# Side-chain changes in a nanobody against a Rhodobacterales protein

The target is an ABC transmembrane type-1 domain-containing protein from Rhodobacterales.

Target sequence: MGALLPLFRILPPLLVFYGTLLTFANIVALRNTASIGGGIDASILTELRITYLTGLVQTFDGMFYYFALAALVTAANRYLEKEFG

Starting nanobody, numbered sequentially along the chain: QVQLVESGGGLVQPGRSLRLSCAASGYPGIILYEAWYRQAPGKQRELVASIFYTGKTNYADSVKGRFTISRDNGKNTVYLQMNSLKPEDTAVYYCNVNNLDYWGQGTQVTVSS

Here is the predicted structure of the unmutated complex.
């Protein structure tokens, strides 16, 4: 009980921090992968397009997951404090 | 804190094979693109082989049919199988992730009779 409450208080900012770090890393990956040059032909161009779209989806998915989870934990903490605090 | 560790290089006779490995660690984002480059003394670094997230591979003309890039699903490890090695393949080989301007120490491959 007591040892778990402090973890729930610090969890939302840790989730936001990690989500931000991950989003930044994924944006860098998208930019660098999109800039691959030299020797481009039709098969490579198609793979770059698919790879970029996949990376966009996963960047959004990762960002949404961690930020939404932080919001849900925050809401749950506020509810528990109101009901039992 | 990204670490790229290349291994598997050595001195071999022409016609023999080597398998290079690259372990990537400390990278928090998605890996969309992995590649092997090589640099011979006095030359610019050149792309040897690459693999996209989709699994599609690309090879330099000088190594097509002889080299194969692959990756270990579930691990951040990429391999370069080098068959029918030639003296012209002598170089330091580097791996690269997501076209980042970050390079490990590389692994030396020397092909001589």
């Amino acid at each position: 009980m007591g040892a778990l409450l402090p973890l729930f208080r610090i969890l939302p900012p840790l989730l936001v921090f990690y989500g931000t770090l991950l989003t930044f890393a994924n944006i860098v990956a998208l930019r660098n992968t999109a800039s691959i040059g030299g020797g481009i032909d039709a098969s490579i161009l198609t793979e770059l397009r698919i790879t970029y779209l996949t990376g966009l989806v996963q960047t959004f998915d990762g960002m949404f997951y961690y930020f939404a989870l932080a919001a849900l934990v925050t809401a749950a903490n506020r509810y528990l404090e109101k009901e039992f605090g | 804190q990204v670490q790229l560790v290349e291994s598997g290089g050595g001195l071999v006779q022409p016609g023999r094979s080597l398998r290079l490995s690259c372990a990537a660690s400390g990278y928090p984002g998605i890996i969309l693109y992995e590649a092997w480059y090589r640099q011979a003394p006095g030359k610019q670094r050149e792309l040897v082989a690459s693999i996209f997230y989709t699994g599609k591979t690309n090879y330099a003309d000088s190594v097509k049919g002889r080299f194969t890039i692959s990756r270990d699903n579930g691990k951040n490890t990429v391999y370069l199988q080098m068959n029918s090695l030639k003296p012209e393949d002598t170089a330091v080989y580097y791996c690269n992730v997501n076209n980042l301007d970050y390079w490990g120490q590389g692994t030396q491959v020397t092909v001589s009779s």

All structures and binding outcomes here are computed predictions, and none comes from an assay.

## 1. T54Y and N98R

In the starting binder, T54 in the CDR2 loop hydrogen-bonds to target E47, and N98 in CDR3 rests against target A29. Together, T54Y and N98R probably leave the binder holding the target far less tightly.

The variant cannot be placed reliably on the target. Both new side chains are much larger, so crowding is plausible, but neither change can be blamed alone. The starting design is kept.

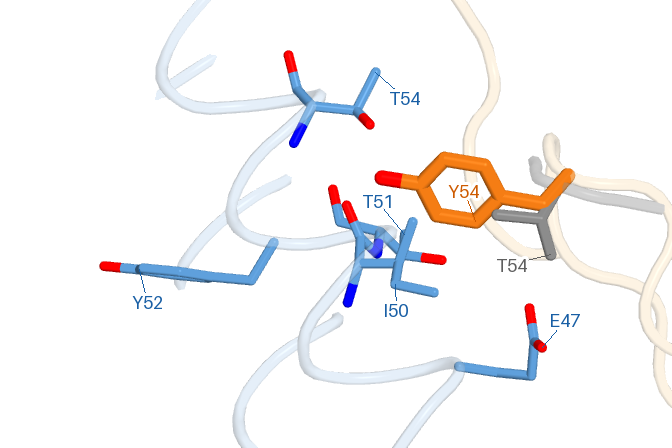
T54Y overlaid on the earlier design's pose near target E47, I50 and T51, with the old side chain gray, the new one orange and target residues blue. Throughout, dashed lines are the polar contacts of just the one model drawn; the text goes by what most predictions agree on, which may be fewer bonds.

## 2. I30Y

Binder I30, in CDR1, touches target Q58 and makes a backbone hydrogen bond to target N26. Following I30Y, the complex shows impaired predicted binding.

No dependable structure emerges. A rigid aromatic ring may fit poorly where the smaller aliphatic side chain sits, and isoleucine stays.

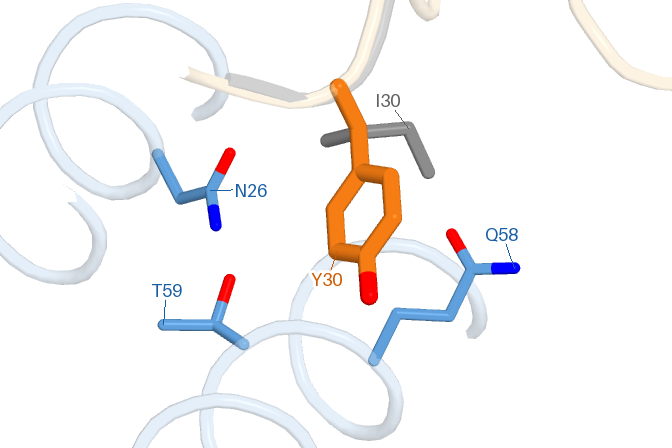
I30Y beside target N26, Q58 and T59.

## 3. I30L and N58F

Binder I30, next to target N26 and Q58, becomes leucine, while binder N58, which meets target I44 from CDR2, becomes phenylalanine. With this pair, the binder ends up binding better in the prediction.

Binder L30 keeps the backbone hydrogen bond and fits against target N26, G55 and Q58, while F58 spreads over target S43, I44 and E47. Binder L32 loses target G55, and binder F52 loses target I44. Broader packing at the changed positions probably outweighs these losses, though their shares cannot be separated. This becomes the best design so far.

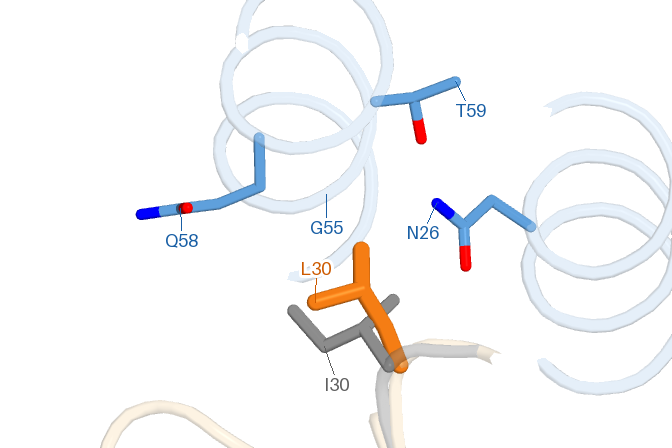
I30L among target N26, G55, Q58 and T59.

## 4. L30S and F52R

Binder L30 lies against target N26, G55 and Q58, and F52 in CDR2 covers target E47, L48 and T51. With L30S and F52R, predicted binding deteriorates sharply versus the best design so far.

The binder's position becomes uncertain. Each change replaces a hydrophobic side chain with a polar or charged one, which probably sacrifices nonpolar packing. Neither is kept.

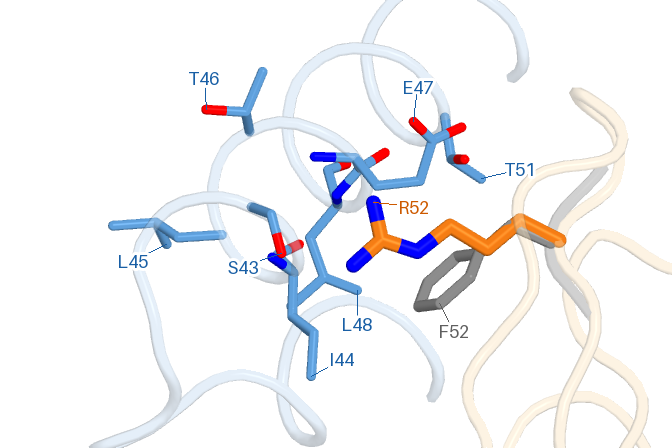
F52R overlaid on the earlier design's pose, near target I44, E47, L48 and T51.

## 5. Y33V

Binder Y33, in CDR1, leans on target I36. For the Y33V variant, the computed result is a loss of binding relative to the best design so far.

Valine still reaches target I36 and adds target T33, and binder Y53 gains packing against target Q58. These contacts do not explain the loss. Tyrosine is retained.

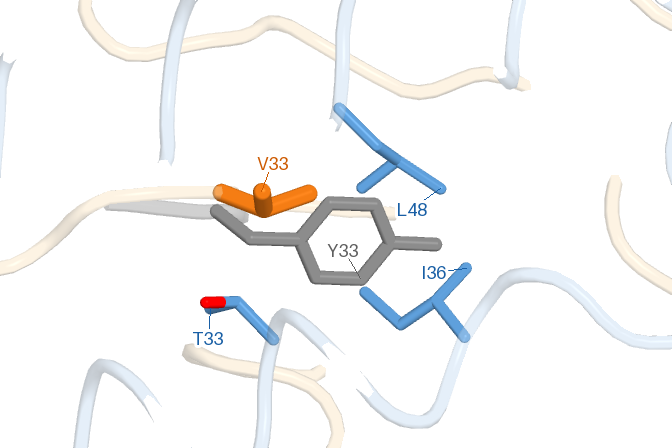
Y33V with target T33, I36 and L48.

## 6. Y53R and F58P

In CDR2 of the best design so far, Y53 sits against target T54, and F58 against target S43, I44 and E47. The variant with Y53R and F58P is probably indistinguishable from that design in binding.

Binder R53 hydrogen-bonds to target Q58, P58 touches only target I44, and binder F52 regains that same isoleucine. A polar gain may offset a packing loss, or both changes may matter little. Neither is carried forward.

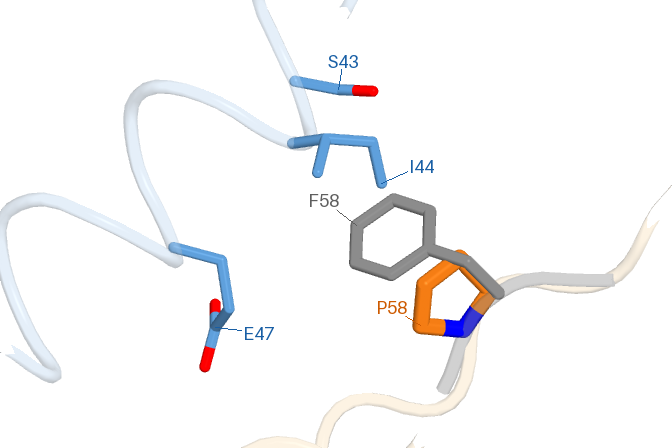
F58P beside target S43, I44 and E47.

## 7. N98Q

Binder N98, which contacts target A29, keeps its amide but grows by a methylene group. N98Q is predicted to leave the binder attached far less tightly.

No reliable complex is obtained. Because this conservative change is made alone, it suggests that the site is sensitive to side-chain length or to the exact placement of the amide. Asparagine stays.

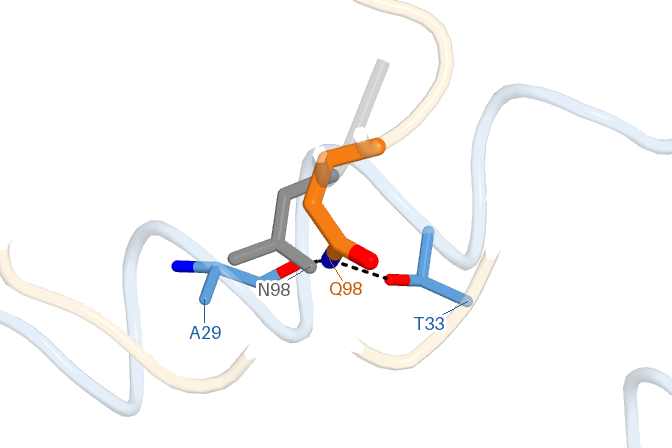
N98Q next to target A29 and T33.

## 8. Y33T and N98L

Binder Y33 touches target I36, and binder N98 touches target A29. Following Y33T and N98L, the modelled complex shows severely impaired binding.

The new contacts cannot be assigned with confidence. Threonine removes the aromatic ring and leucine removes the amide. Each position has already fared poorly when changed alone, so either or both may contribute, and the pair is dropped.

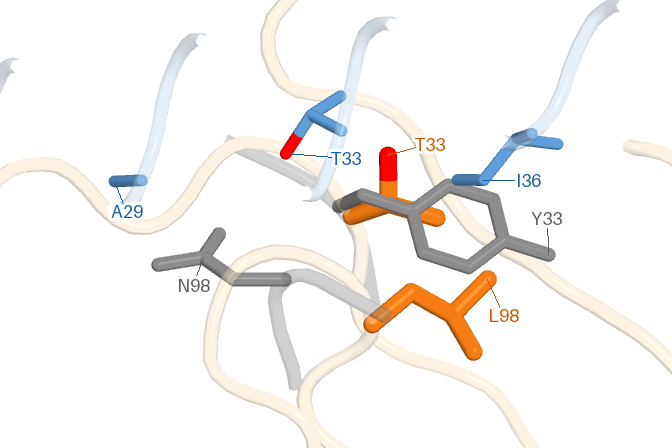
N98L and Y33T with target A29, T33 and I36.

## 9. L30F and N98V

Binder L30, beside target N26, G55 and Q58, becomes phenylalanine, and binder N98, beside target A29, becomes valine. The binder ends up with much worse predicted binding.

It finds no convincing position on the target. The ring at binder position 30 may be too bulky, as suspected for tyrosine, while valine's branched, nonpolar side chain is a poor mimic of asparagine. Both changes are discarded.

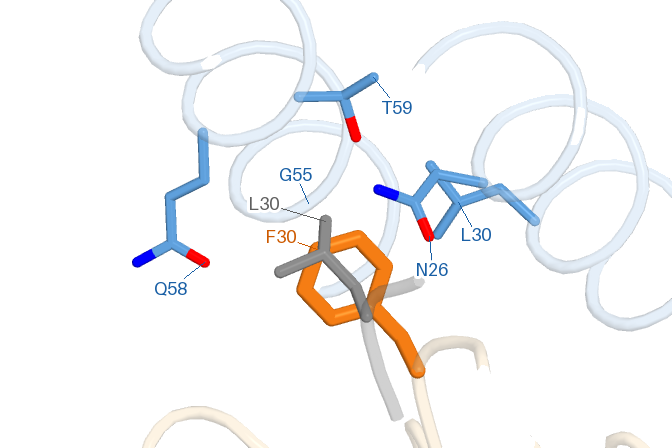
L30F in the binder, near target N26, L30, G55 and Q58.

## 10. G29R and Y53H

Binder G29, in CDR1, only grazes target L22, A25 and N26, while binder Y53 rests on target T54. With G29R and Y53H, expected binding falls below that of the best design so far.

Binder R29 meets target A25, and H53 contacts target T51 and hydrogen-bonds to target T54. The contacts give no clear reason for the decline, although losing glycine may restrict the loop's shape. The variant is set aside.

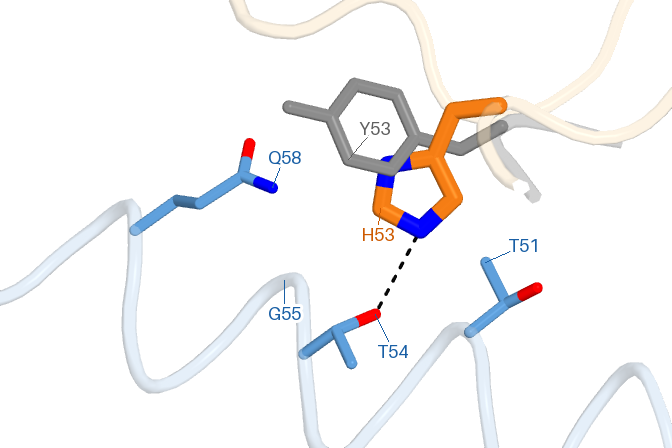
Y53H with target T51, T54, G55 and Q58.

## 11. G29P and L30F

Binder G29 skims target L22, A25 and N26, and its neighbor L30 contacts target N26, G55 and Q58. For G29P with L30F, the predicted result is a large loss relative to the best design so far.

The arrangement of the complex is unresolved. Proline may distort the backbone beside the hydrogen bond to target N26, and phenylalanine may again crowd its site. Glycine and leucine remain.

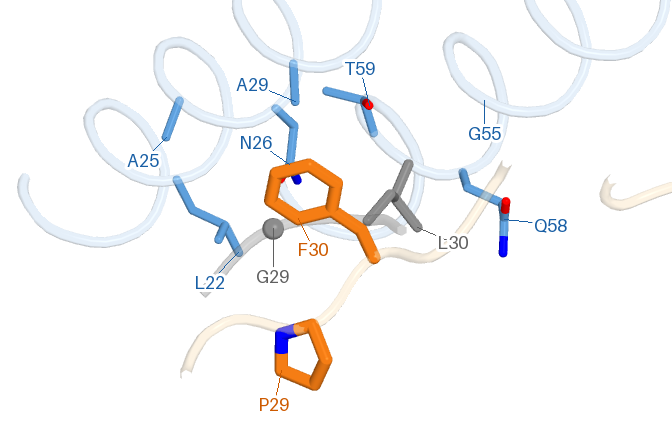
L30F and G29P near target L22, A25, N26, G55 and Q58.

## 12. T54A and K56N

In CDR2, binder T54 hydrogen-bonds to target E47 and lies against both E47 and I50, while binder K56 also contacts E47. With T54A and K56N, binding is probably looser than in the best design so far.

Binder A54 hardly reaches target I50, and F58 loses target S43 and E47. Binder N56 touches and hydrogen-bonds to target E47, Y27 bonds to the backbone of target A25, and Y53 gains packing with target Q58. These gains apparently fail to replace the lost packing, hydroxyl and positive charge around the glutamate. Neither change is kept.

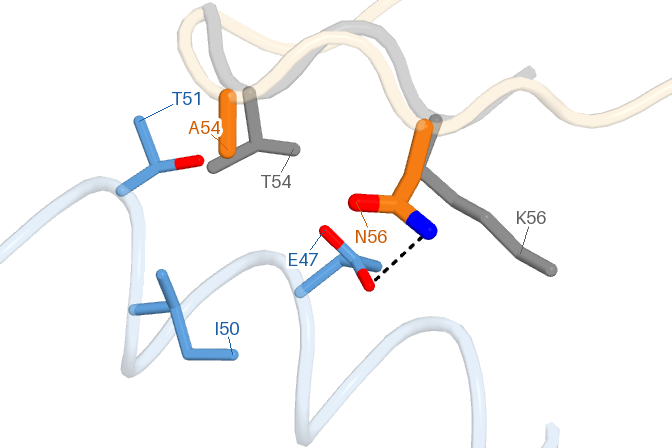
T54A and K56N beside target E47, I50 and T51.

## 13. Y53Q

Binder Y53, resting against target T54, becomes glutamine. Y53Q is predicted to leave the binder holding the target more tightly.

Binder Q53 hydrogen-bonds to target Q58, and L100 in CDR3 gains contact with target N32. A flexible amide that can both donate and accept hydrogen bonds probably suits the target's glutamine better than a ring does. This variant is now the best design so far.

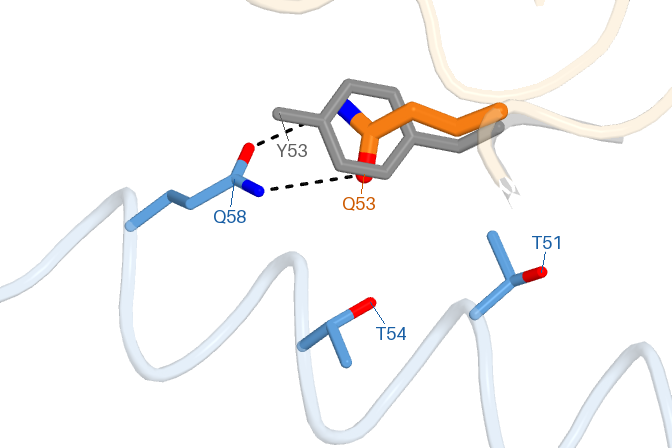
Y53Q with target T51, T54 and Q58.

## 14. N98Q and L100Q

In CDR3, binder N98 contacts target A29, and binder L100 contacts target N32. Following N98Q and L100Q, the complex shows weaker computed binding.

Binder Q98 hydrogen-bonds to the backbone of target A29, but Q100 only brushes target N32, and binder N99 loses its hydrogen bond to the N32 backbone. Given variant 7, the longer side chain at position 98 is the likelier cause, perhaps by displacing its neighbor. The pair is not adopted.

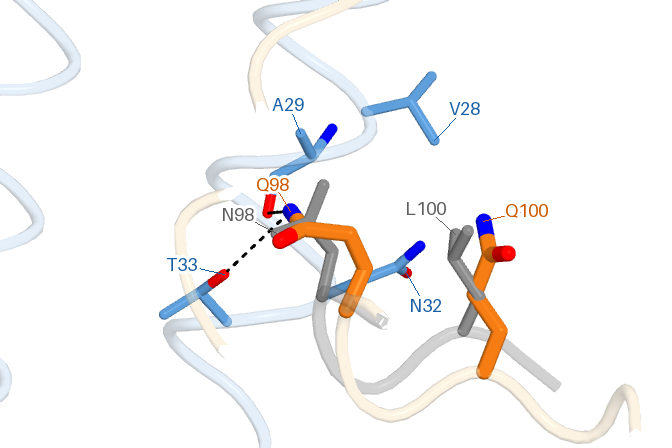
N98Q and L100Q near target V28, A29, N32 and T33.

## 15. Y27S and L100Q

Binder Y27, in CDR1, makes marginal contact with target A25 and A29, while binder L100 lies against target N32. With Y27S and L100Q, the binder ends up with better predicted binding.

Binder S27 scarcely meets target A25, and Q100 only grazes target N32, but binder P28 now settles against target Y18 and L22. Removing the bulky tyrosine may let CDR1 sit closer, although neither change is tested alone. Both are carried forward.

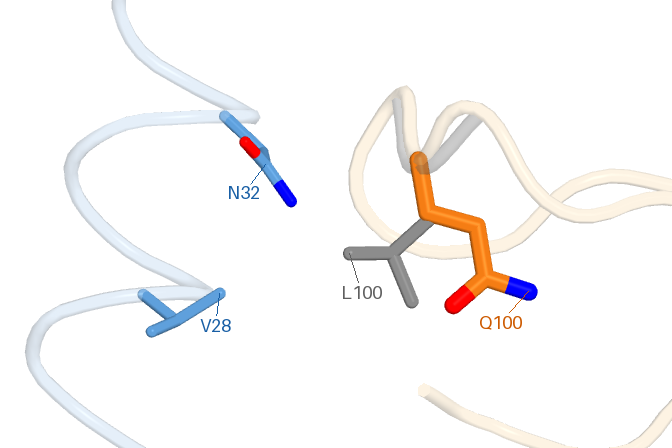
L100Q beside target V28 and N32.

## 16. L32Q

Binder L32, in CDR1, nestles among target A29, L30, T33 and T51. With L32Q, modelled binding deteriorates versus the best design so far.

Binder Q32 still touches target T33 and T51, hydrogen-bonding to the former and to the backbone of the latter, but loses target A29 and L30. The new bonds probably do not repay the cost of burying an amide in a largely nonpolar site. Leucine is retained.

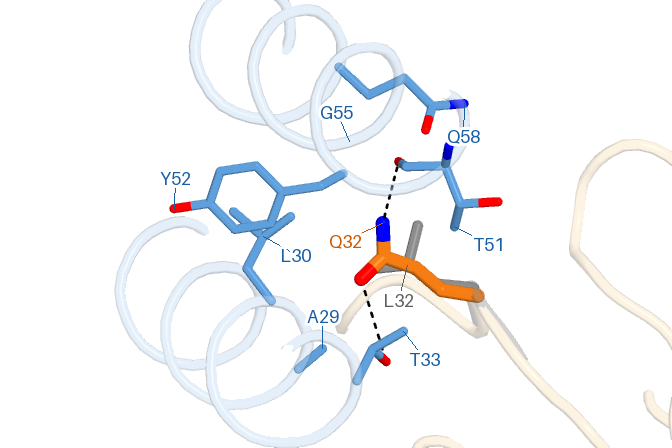
L32Q among target A29, L30, T33 and T51.

## The final design and what the target wants

The best design overall is variant 15, which carries Y27S, I30L, Y53Q, N58F and L100Q. It is predicted to bind far better than the start, and its interface is modelled with moderate confidence.

Final sequence: QVQLVESGGGLVQPGRSLRLSCAASGSPGLILYEAWYRQAPGKQRELVASIFQTGKTFYADSVKGRFTISRDNGKNTVYLQMNSLKPEDTAVYYCNVNNQDYWGQGTQVTVSS

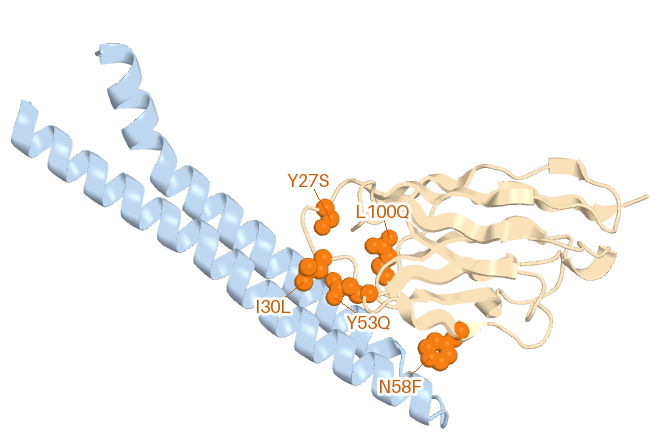
The whole final complex, with the target pale blue, the binder pale orange and the side chains that differ from the start as orange spheres.

The predictions favor hydrophobic packing against the target's helices, supported by well-placed polar groups. In CDR1, that means leucine at position 30 against target N26, G55 and Q58, leucine at 32 against target A29, L30, T33 and T51, and tyrosine at 33 on target I36. Binder P28 extends this surface to target Y18, L22 and A25, with a small serine before it and glycine after it.

In CDR2, the favored design has phenylalanines at 52 and 58 along the target helix from S43 to T51. Glutamine at 53 hydrogen-bonds to target Q58, while binder T54 and K56 offer a hydroxyl and a positive charge to target E47.

In CDR3, the predictions favor keeping both asparagines. Binder N98 rests on target A29 and shares a backbone hydrogen bond with target T33. Binder N99 hydrogen-bonds to target S35 and the N32 backbone, and touches target I36.

Single changes argue against tyrosine at binder position 30, glutamine at 32 or 98, and valine at 33. Paired changes argue, less directly, against phenylalanine or serine at 30, arginine at 52, other replacements at 98, and giving up G29, T54 or K56. An added hydrogen bond does not ensure better predicted binding, particularly when it comes at the cost of existing packing or a neighbor's bond.